The binder covers a surface of strands and loops on the gamma subunit of bacterial sarcosine oxidase. Part of this surface mixes acidic side chains with arginines, while the rest sets small hydrophobic patches among uncharged polar groups.

Target: MTVDLREIALPRQVDLRVDPIAPAATRIGELLGTPLPVVPNTGSEAVLWLGPDEWLVFGASEDQLRTALGDTPGSVVDVSANRVVYELSGPDARDVLEQGCAIDLHPRAFGPGRCAQTMLARANVILHQVDAAPTYRLLVRPSFAGYLTSWLRDAMSAAG

Starting 92-residue minibinder: MRFLDVFRRLGGRIWELDPYQWYVSIYDRGDDYVRIRVQRIRDDDDDPSVFVNITLRNPEYDEEYAFLFREDRYEEMYEFVRDVLREWERHG

Predicted complex (target, then binder):
């Protein structure tokens, strides 16, 4: 049984709102090195889809995003303090999550590049599968971080 | 689907994202909004559940509430969302 849990630091977390068909959305994609995802529940290490006109951005600063947005209607808000980020990785990571995740994590339903706003045990999380190893990132409000890490370590002890 | 009527009763605009997911906007004024993510989830074939995630944001506060309901318990779902919205009004 092999699974690792660690807290990681992302450079920033920025909530972006913009019309996905506006020219500014294309400029922001160019800034990030990847188009803003428009398929629900998809993302990359640079950006996660949160809604039809909303993304969680890691790959650019608030100032860079405001510049790229320009006069286009939308919003840019630094939310770096809103969630702590944990990385759960290794061959048994999916088995750990399945002990308490509300959604179906079978690879045909949830694979690399997918994200979801869901529950893990009693914690509301943003779950992102980064790669096929698998590596998962869990973004959670600080008030639930202690609960979530305790739950995860217990689930890791049972995995196998 | 009867559980979607909950969000219509609350005045929400509903977008279907796919057959199992909906996005609901209660109101949206840019940096002041309430939105709800609704996802139909199956624990097994006979007892589907509905995940409801409410995000409430304004310039001073950023709050989230989530709960998992059995699909047929939509009156409890309505009361949950209504109570969250009422508590949020205390911030504005």
């Amino acid at each position: 049984m092999t699974v690792d849990l660690r807290e990681i630091a992302l450079p920033r977390q920025v909530d972006l709102r913009v019309d996905p068909i506006a020219p500014a959305a294309t400029r922001i994609g160019e800034l990030l090195g990847t188009p803003l995802p428009v398929v629900p529940n998809t993302g990359s290490e640079a950006v996660l889809w949160l809604g039809p006109d909303e993304w969680l951005v890691f790959g650019a600063s608030e100032d860079q995003l405001r510049t790229a947005l320009g006069d286009t209607p939308g919003s840019v808000v630094d939310v770096s303090a809103n969630r702590v980020v944990y990385e759960l990785s290794g061959p048994d990571a999916r088995d750990v999550l399945e002990q308490g995740c509300a959604i179906d994590l079978h690879p045909r339903a949830f694979g690399p590049g997918r994200c979801a706003q869901t529950m893990l045990a009693r914690a509301n999380v943003i779950l992102h599968q980064v790669d096929a190893a698998p590596t998962y990132r869990l973004l959670v409000r600080p008030s639930f971080a202690g609960y979530l890490t305790s739950w995860l370590r217990d689930a890791m002890s049972a995995a196998g | 689907m009867r559980f979607l009527d909950v969000f219509r009763r609350l005045g929400g605009r509903i977008w279907e994202l796919d057959p199992y997911q909906w996005y609901v906007s209660i109101y949206d004024r840019g940096d002041d909004y309430v939105r709800i993510r609704v996802q139909r989830i199956r624990d097994d074939d006979d007892d589907p559940s509905v995940f409801v995630n409410i995000t409430l944001r304004n310039p001073e506060y950023d709050e989230e509430y989530a709960f998992l309901f059995r699909e047929d318990r939509y009156e409890e779902m309505y009361e949950f969302v209504r109570d969250v919205l009422r508590e949020w009004e205390r911030h504005g």

All structures and binding effects described here are predictions, and none has been measured.

The binder meets the target mainly through five strands. Each variant is built from and compared with the reference, the best design so far, which is initially the starting sequence. Residues belong to the binder unless marked as the target's.

## Variant 1: positions 33, 51 and 53

Tyr33 to Ile, Phe51 to Gln and Asn53 to Val have a predicted outcome of much lower affinity. In the reference, Tyr33 and Asn53 hydrogen-bond to target Glu54 and Asn124 respectively, and Phe51 rests on target Gln117, Thr118 and Met119. Ile and Val side chains cannot make those bonds, but the variant has no reliable placement, so the cause is uncertain.

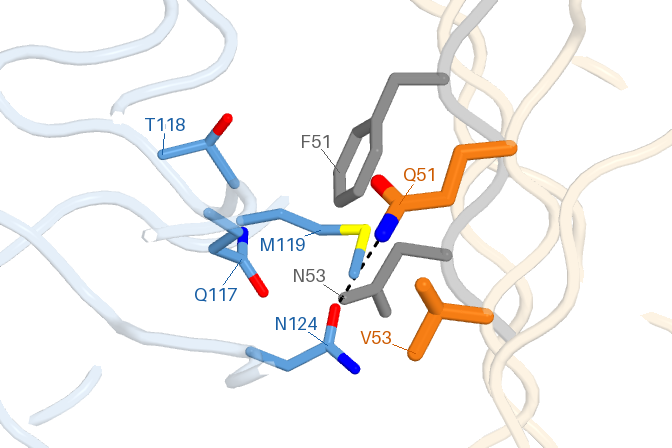
Phe51 to Gln and Asn53 to Val near target Gln117, Thr118, Met119 and Asn124, with old side chains gray, new ones orange and target residues blue. Only one of the repeated predictions is pictured each time, with dashes for its possible hydrogen bonds; some don't hold up in repeat predictions, and the text doesn't count them.

## Variant 2: positions 66, 67 and 68

Ala66 to Lys, Phe67 to Ile and Leu68 to Met are expected to make the design bind far worse. Ala66, on the fifth strand, lies against target Asn124, while the other two only graze target Met119. A long lysine may not fit there, though no trustworthy complex emerges to support this.

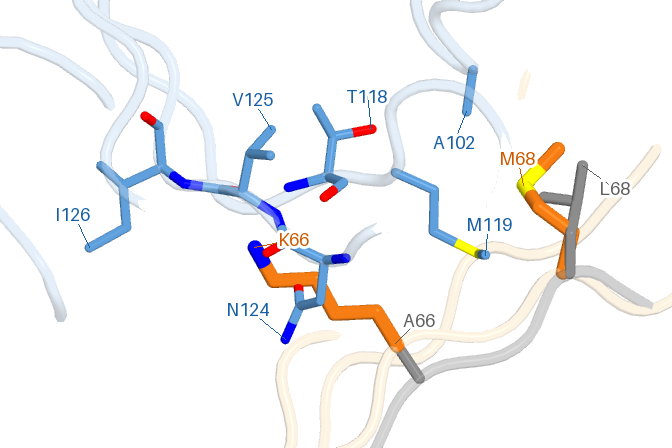
Ala66 to Lys and Leu68 to Met, overlaid on the reference pose near target Met119 and Asn124.

## Variant 3: position 51

Relative to the reference, Phe51 to Gln lowers predicted affinity. This fourth-strand glutamine hydrogen-bonds to target Thr118 and still touches target Met119, but gives up the ring's packing on target Gln117 and Thr118. Here the new bond apparently does not repay the lost packing.

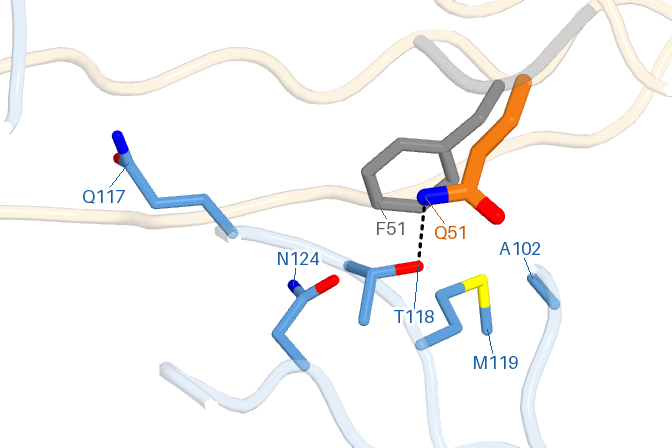
Phe51 to Gln beside target Gln117, Thr118 and Met119.

## Variant 4: position 21

For Gln21 to Arg, modelling indicates impaired binding. Either side chain reaches from the second strand to hydrogen-bond with target Asn41, but with arginine the binder shifts. New contacts form, while Leu17, Ile41 and Phe51 leave target Pro40, Ala102 and Gln117 respectively. The cost may therefore lie away from the mutation itself.

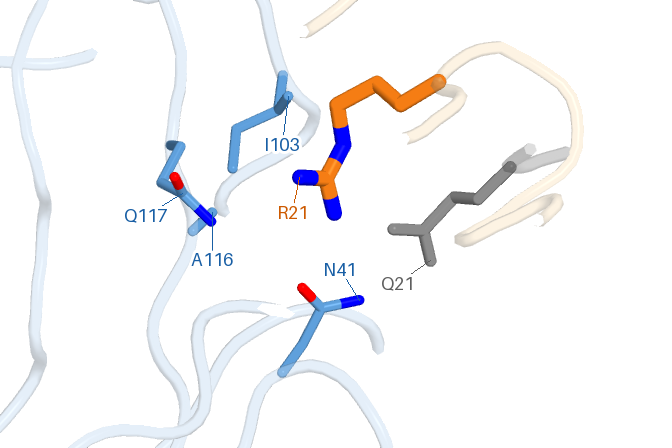
Gln21 to Arg near target Asn41, Ile103 and Gln117.

## Variant 5: positions 21, 51 and 62

With Gln21 to Glu, Phe51 to Met and Asp62 to Gln, the predicted outcome is essentially unchanged affinity. Glu21 keeps the bond to target Asn41, and Met51 lies against target Ala102, Thr118 and Met119, plausibly standing in for the hydrophobic ring. Position 62 trades a hydrogen bond to target Asn82 and a salt bridge to target Arg141 for a backbone hydrogen bond with that arginine. Gains and losses may cancel, and the starting design remains the reference.

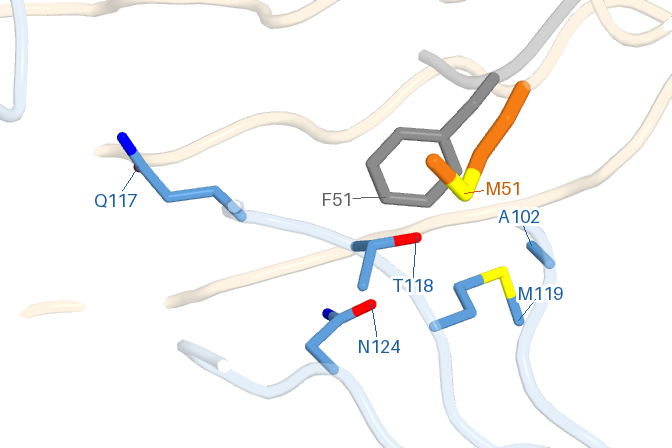
Phe51 to Met beside target Ala102, Thr118 and Met119.

## Variant 6: position 51

Phe51 to Pro makes the design bind worse in the prediction. Proline has no lasting contact with the target, and the binder moves, losing interactions that include the salt bridge from Asp28 to target Arg17. Proline lacks a backbone NH, so it may disturb the strand as well as remove the ring's packing.

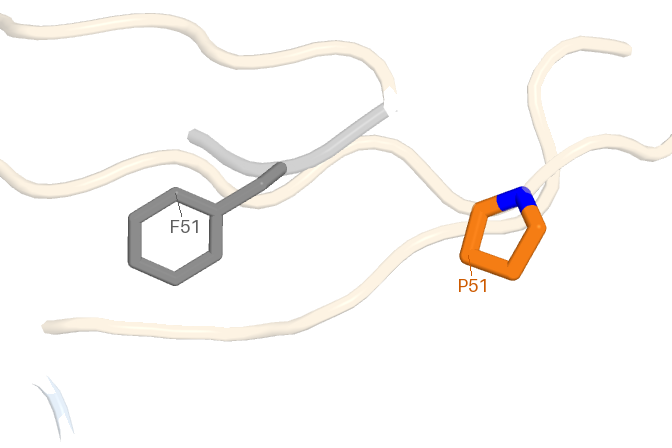
Phe51 to Pro, with the old binder overlaid on the new pose.

## Variant 7: position 66

Against the reference, Ala66 to Gly raises computed affinity. Without the methyl group that rested on target Asn124, the residue only brushes target Met119 and Asn124. Contacts also disappear elsewhere, including the hydrogen bond from Glu64 to target Asn124, so the contacts do not explain the gain. Gly66 is carried forward in the new reference.

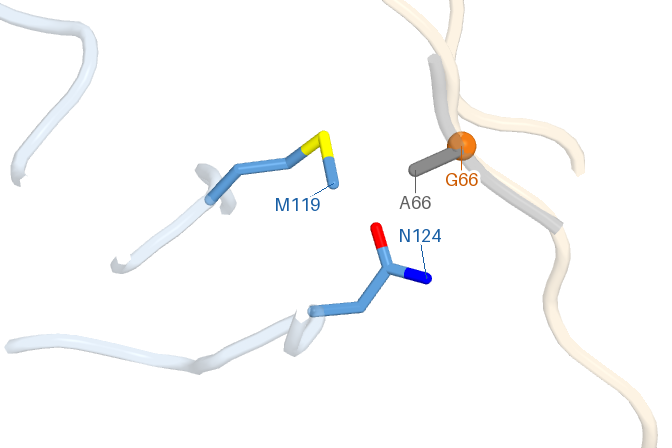
Ala66 to Gly beside target Met119 and Asn124.

## Variant 8: positions 33, 53 and 92

Modelling Tyr33 to Ile, Asn53 to Val and Gly92 to Ser gives severely impaired binding. Ile33, on the third strand, leans on target Arg17 instead of bonding to target Glu54, and Val53 scarcely reaches target Asn124. Position 92 makes no stable contact in either form. The lost hydrogen bonds are a likely cause, consistent with variant 1, although neither is tested alone.

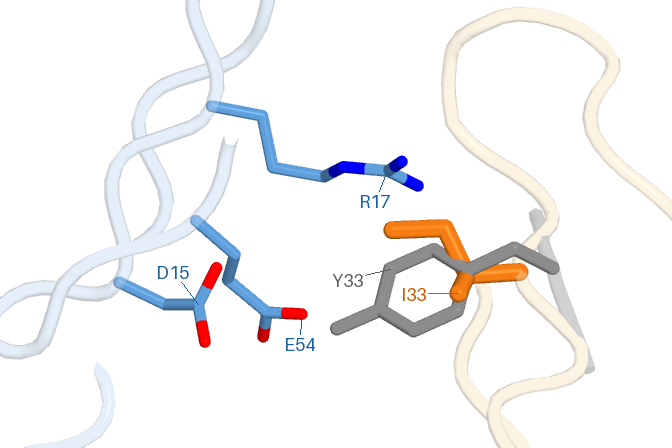
Tyr33 to Ile near target Asp15, Arg17 and Glu54.

## Variant 9: positions 39, 51 and 67

Gln39 to Asn, Phe51 to Gln and Phe67 to Asp bring a predicted gain of affinity. Where Gln39 hardly reaches the target, the shorter Asn39 nestles against target Ile103 and hydrogen-bonds to the backbone of target Gln117. Gln51 keeps the packing on target Thr118 and Met119, adding hydrogen bonds to the former and to the latter's backbone. Position 67 still only skims target Met119.

Gln51 alone is unfavorable in variant 3, so its value may depend on neighbors such as Asn39 or the inherited Gly66. No single mutation can take the credit, and all three enter the reference.

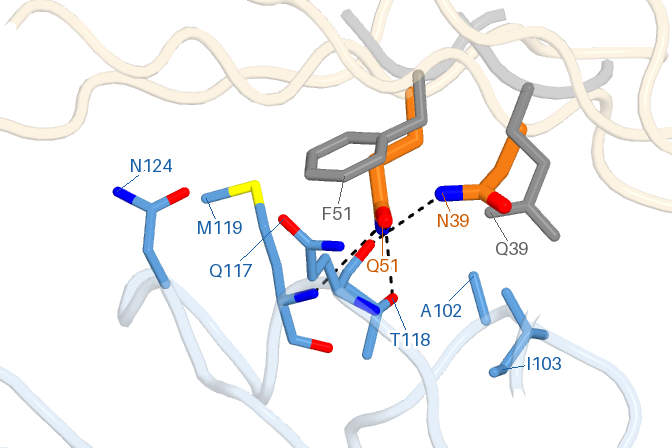
Phe51 to Gln and Gln39 to Asn near target Ile103, Gln117, Thr118 and Met119.

## Variant 10: positions 51, 57 and 62

Gln51 to Arg, Arg57 to Lys and Asp62 to Glu are predicted to make binding far weaker. In the reference, Gln51 bonds to an uncharged stretch, while Arg57 and Asp62 form salt bridges with target Asp15 and Arg141 respectively. A bulky cation may not suit that stretch, and even swaps that preserve charge alter reach. The variant cannot be placed with confidence, so these remain guesses.

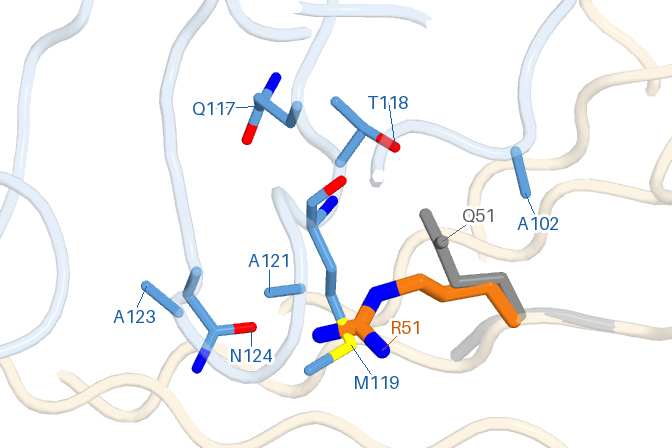
Gln51 to Arg, overlaid on the reference pose near target Thr118, Met119 and Asn124.

## Variant 11: position 17

Compared with the reference, Leu17 to Ile sharply lowers expected affinity. Both isomers cover target Pro40 and Trp49 from the first strand. Elsewhere, however, Asn39 leaves target Ile103, and Gln51 loses its hydrogen bonds to target Thr118 and Met119. Branching closer to the backbone may subtly change how the sheet sits.

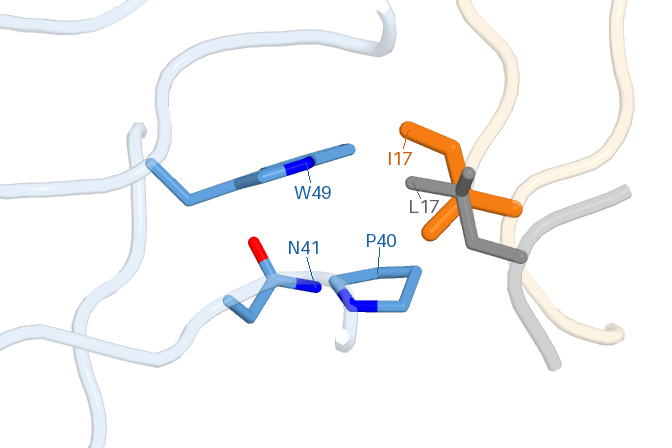
Leu17 to Ile beside target Pro40, Asn41 and Trp49.

## Variant 12: position 79

For Glu79 to Arg, modelled binding is about the same. Neither residue makes a persistent target contact from this site on the second helix, which probably explains why reversing the charge matters little. The mutation is not kept.

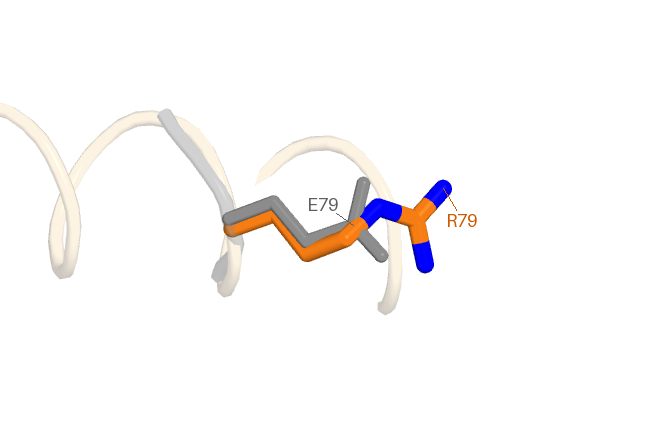
Glu79 to Arg, with no target residue close enough to show.

## Variant 13: positions 37, 57 and 64

The predicted result of Arg37 to Glu, Arg57 to Glu and Glu64 to Pro is a large loss of affinity. Position 37 loses hydrogen bonds to target Asn41 and the backbone of target Leu50. Glu57 finds partners in target Asn82 and Arg83, but puts negative charge near target Asp15 and Glu54. Pro64 gives up salt bridges to target Arg83 and Arg141. Repulsion and lost pairings could both contribute.

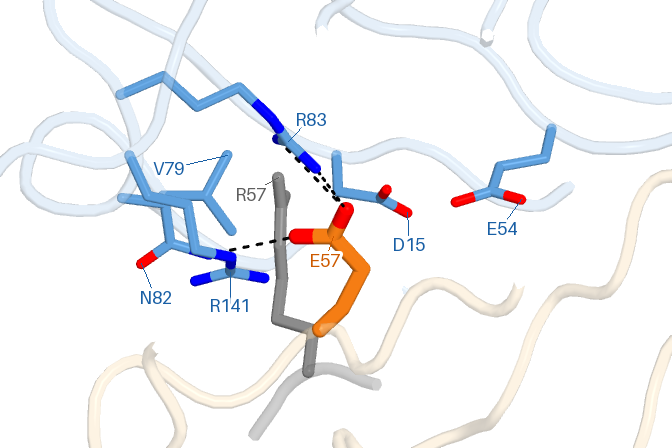
Arg57 to Glu near target Asp15, Glu54, Asn82 and Arg83, with the old binder overlaid on the new pose.

## Variant 14: position 70

Arg70 to Leu is expected to leave the design binding much as before. This fifth-strand position has no regular contact with the target in either form. A salt bridge appears between Arg57 and target Glu54 without evident benefit, and the reference stands.

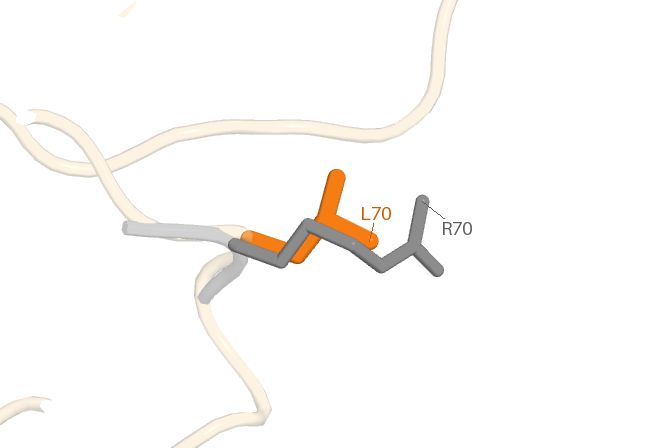
Arg70 to Leu, with no target residue near enough to be drawn.

## Variant 15: positions 35, 37 and 53

Arg35 to Lys, Arg37 to Gln and Asn53 to Ser keep predicted affinity near the reference level. Lys35 loses the salt bridge to target Asp53 but retains the one to target Glu54. It also takes over the bond to the backbone of target Leu50, which position 37 relinquishes. Ser53, unlike valine, still hydrogen-bonds to target Asn124. These polar replacements seem to cover similar duties, and none is carried forward.

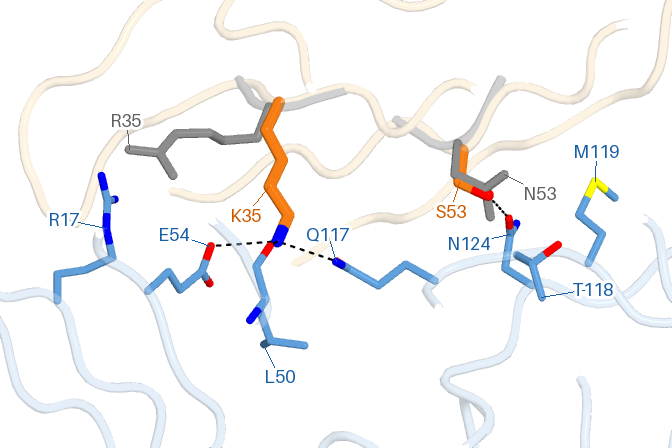
Arg35 to Lys and Asn53 to Ser near target Leu50, Glu54, Gln117 and Asn124.

## What this target wants

The best design is variant 9, which carries Gln39 to Asn, Phe51 to Gln, Ala66 to Gly and Phe67 to Asp. It has a confidently modelled interface and is predicted to bind far better than the start.

Final sequence: MRFLDVFRRLGGRIWELDPYQWYVSIYDRGDDYVRIRVNRIRDDDDDPSVQVNITLRNPEYDEEYGDLFREDRYEEMYEFVRDVLREWERHG

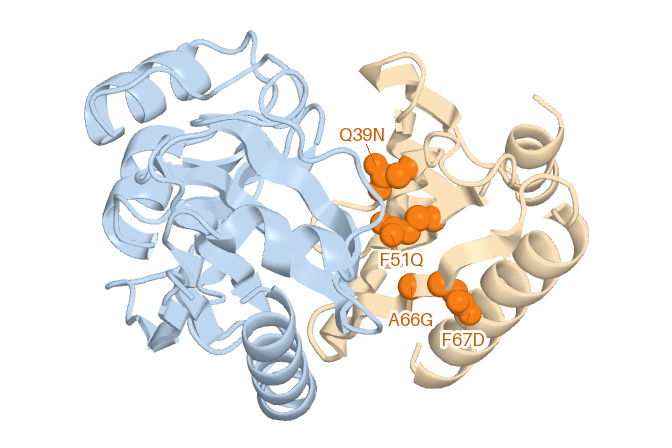
The final complex, with the target pale blue, the binder pale orange and side chains that differ from the start as orange spheres.

Along target Gln117 to Asn124, the predictions favor neutral hydrogen-bonding side chains: Asn39 with Gln51, and Asn or possibly Ser at 53, with glycine at 66. In the starting background, position 51 does better with hydrophobic Phe, or perhaps Met. Leu17 is preferred over isoleucine against target Pro40 and Trp49, while Tyr23 and Ile41 supply packing that no variant tests directly.

On the charged region, the favored design pairs Asp28 with target Arg17, Tyr33 and Arg35 with target Glu54, Arg57 with target Asp15, and Asp62 and Glu64 with target Arg141. The predictions argue against Arg at 21 and Pro at 51. Less certainly, because the mutations come in groups, they also disfavor aliphatic residues at 33 and 53, long cations at 51 and 66, charge reversals at 37 and 57, and Pro at 64.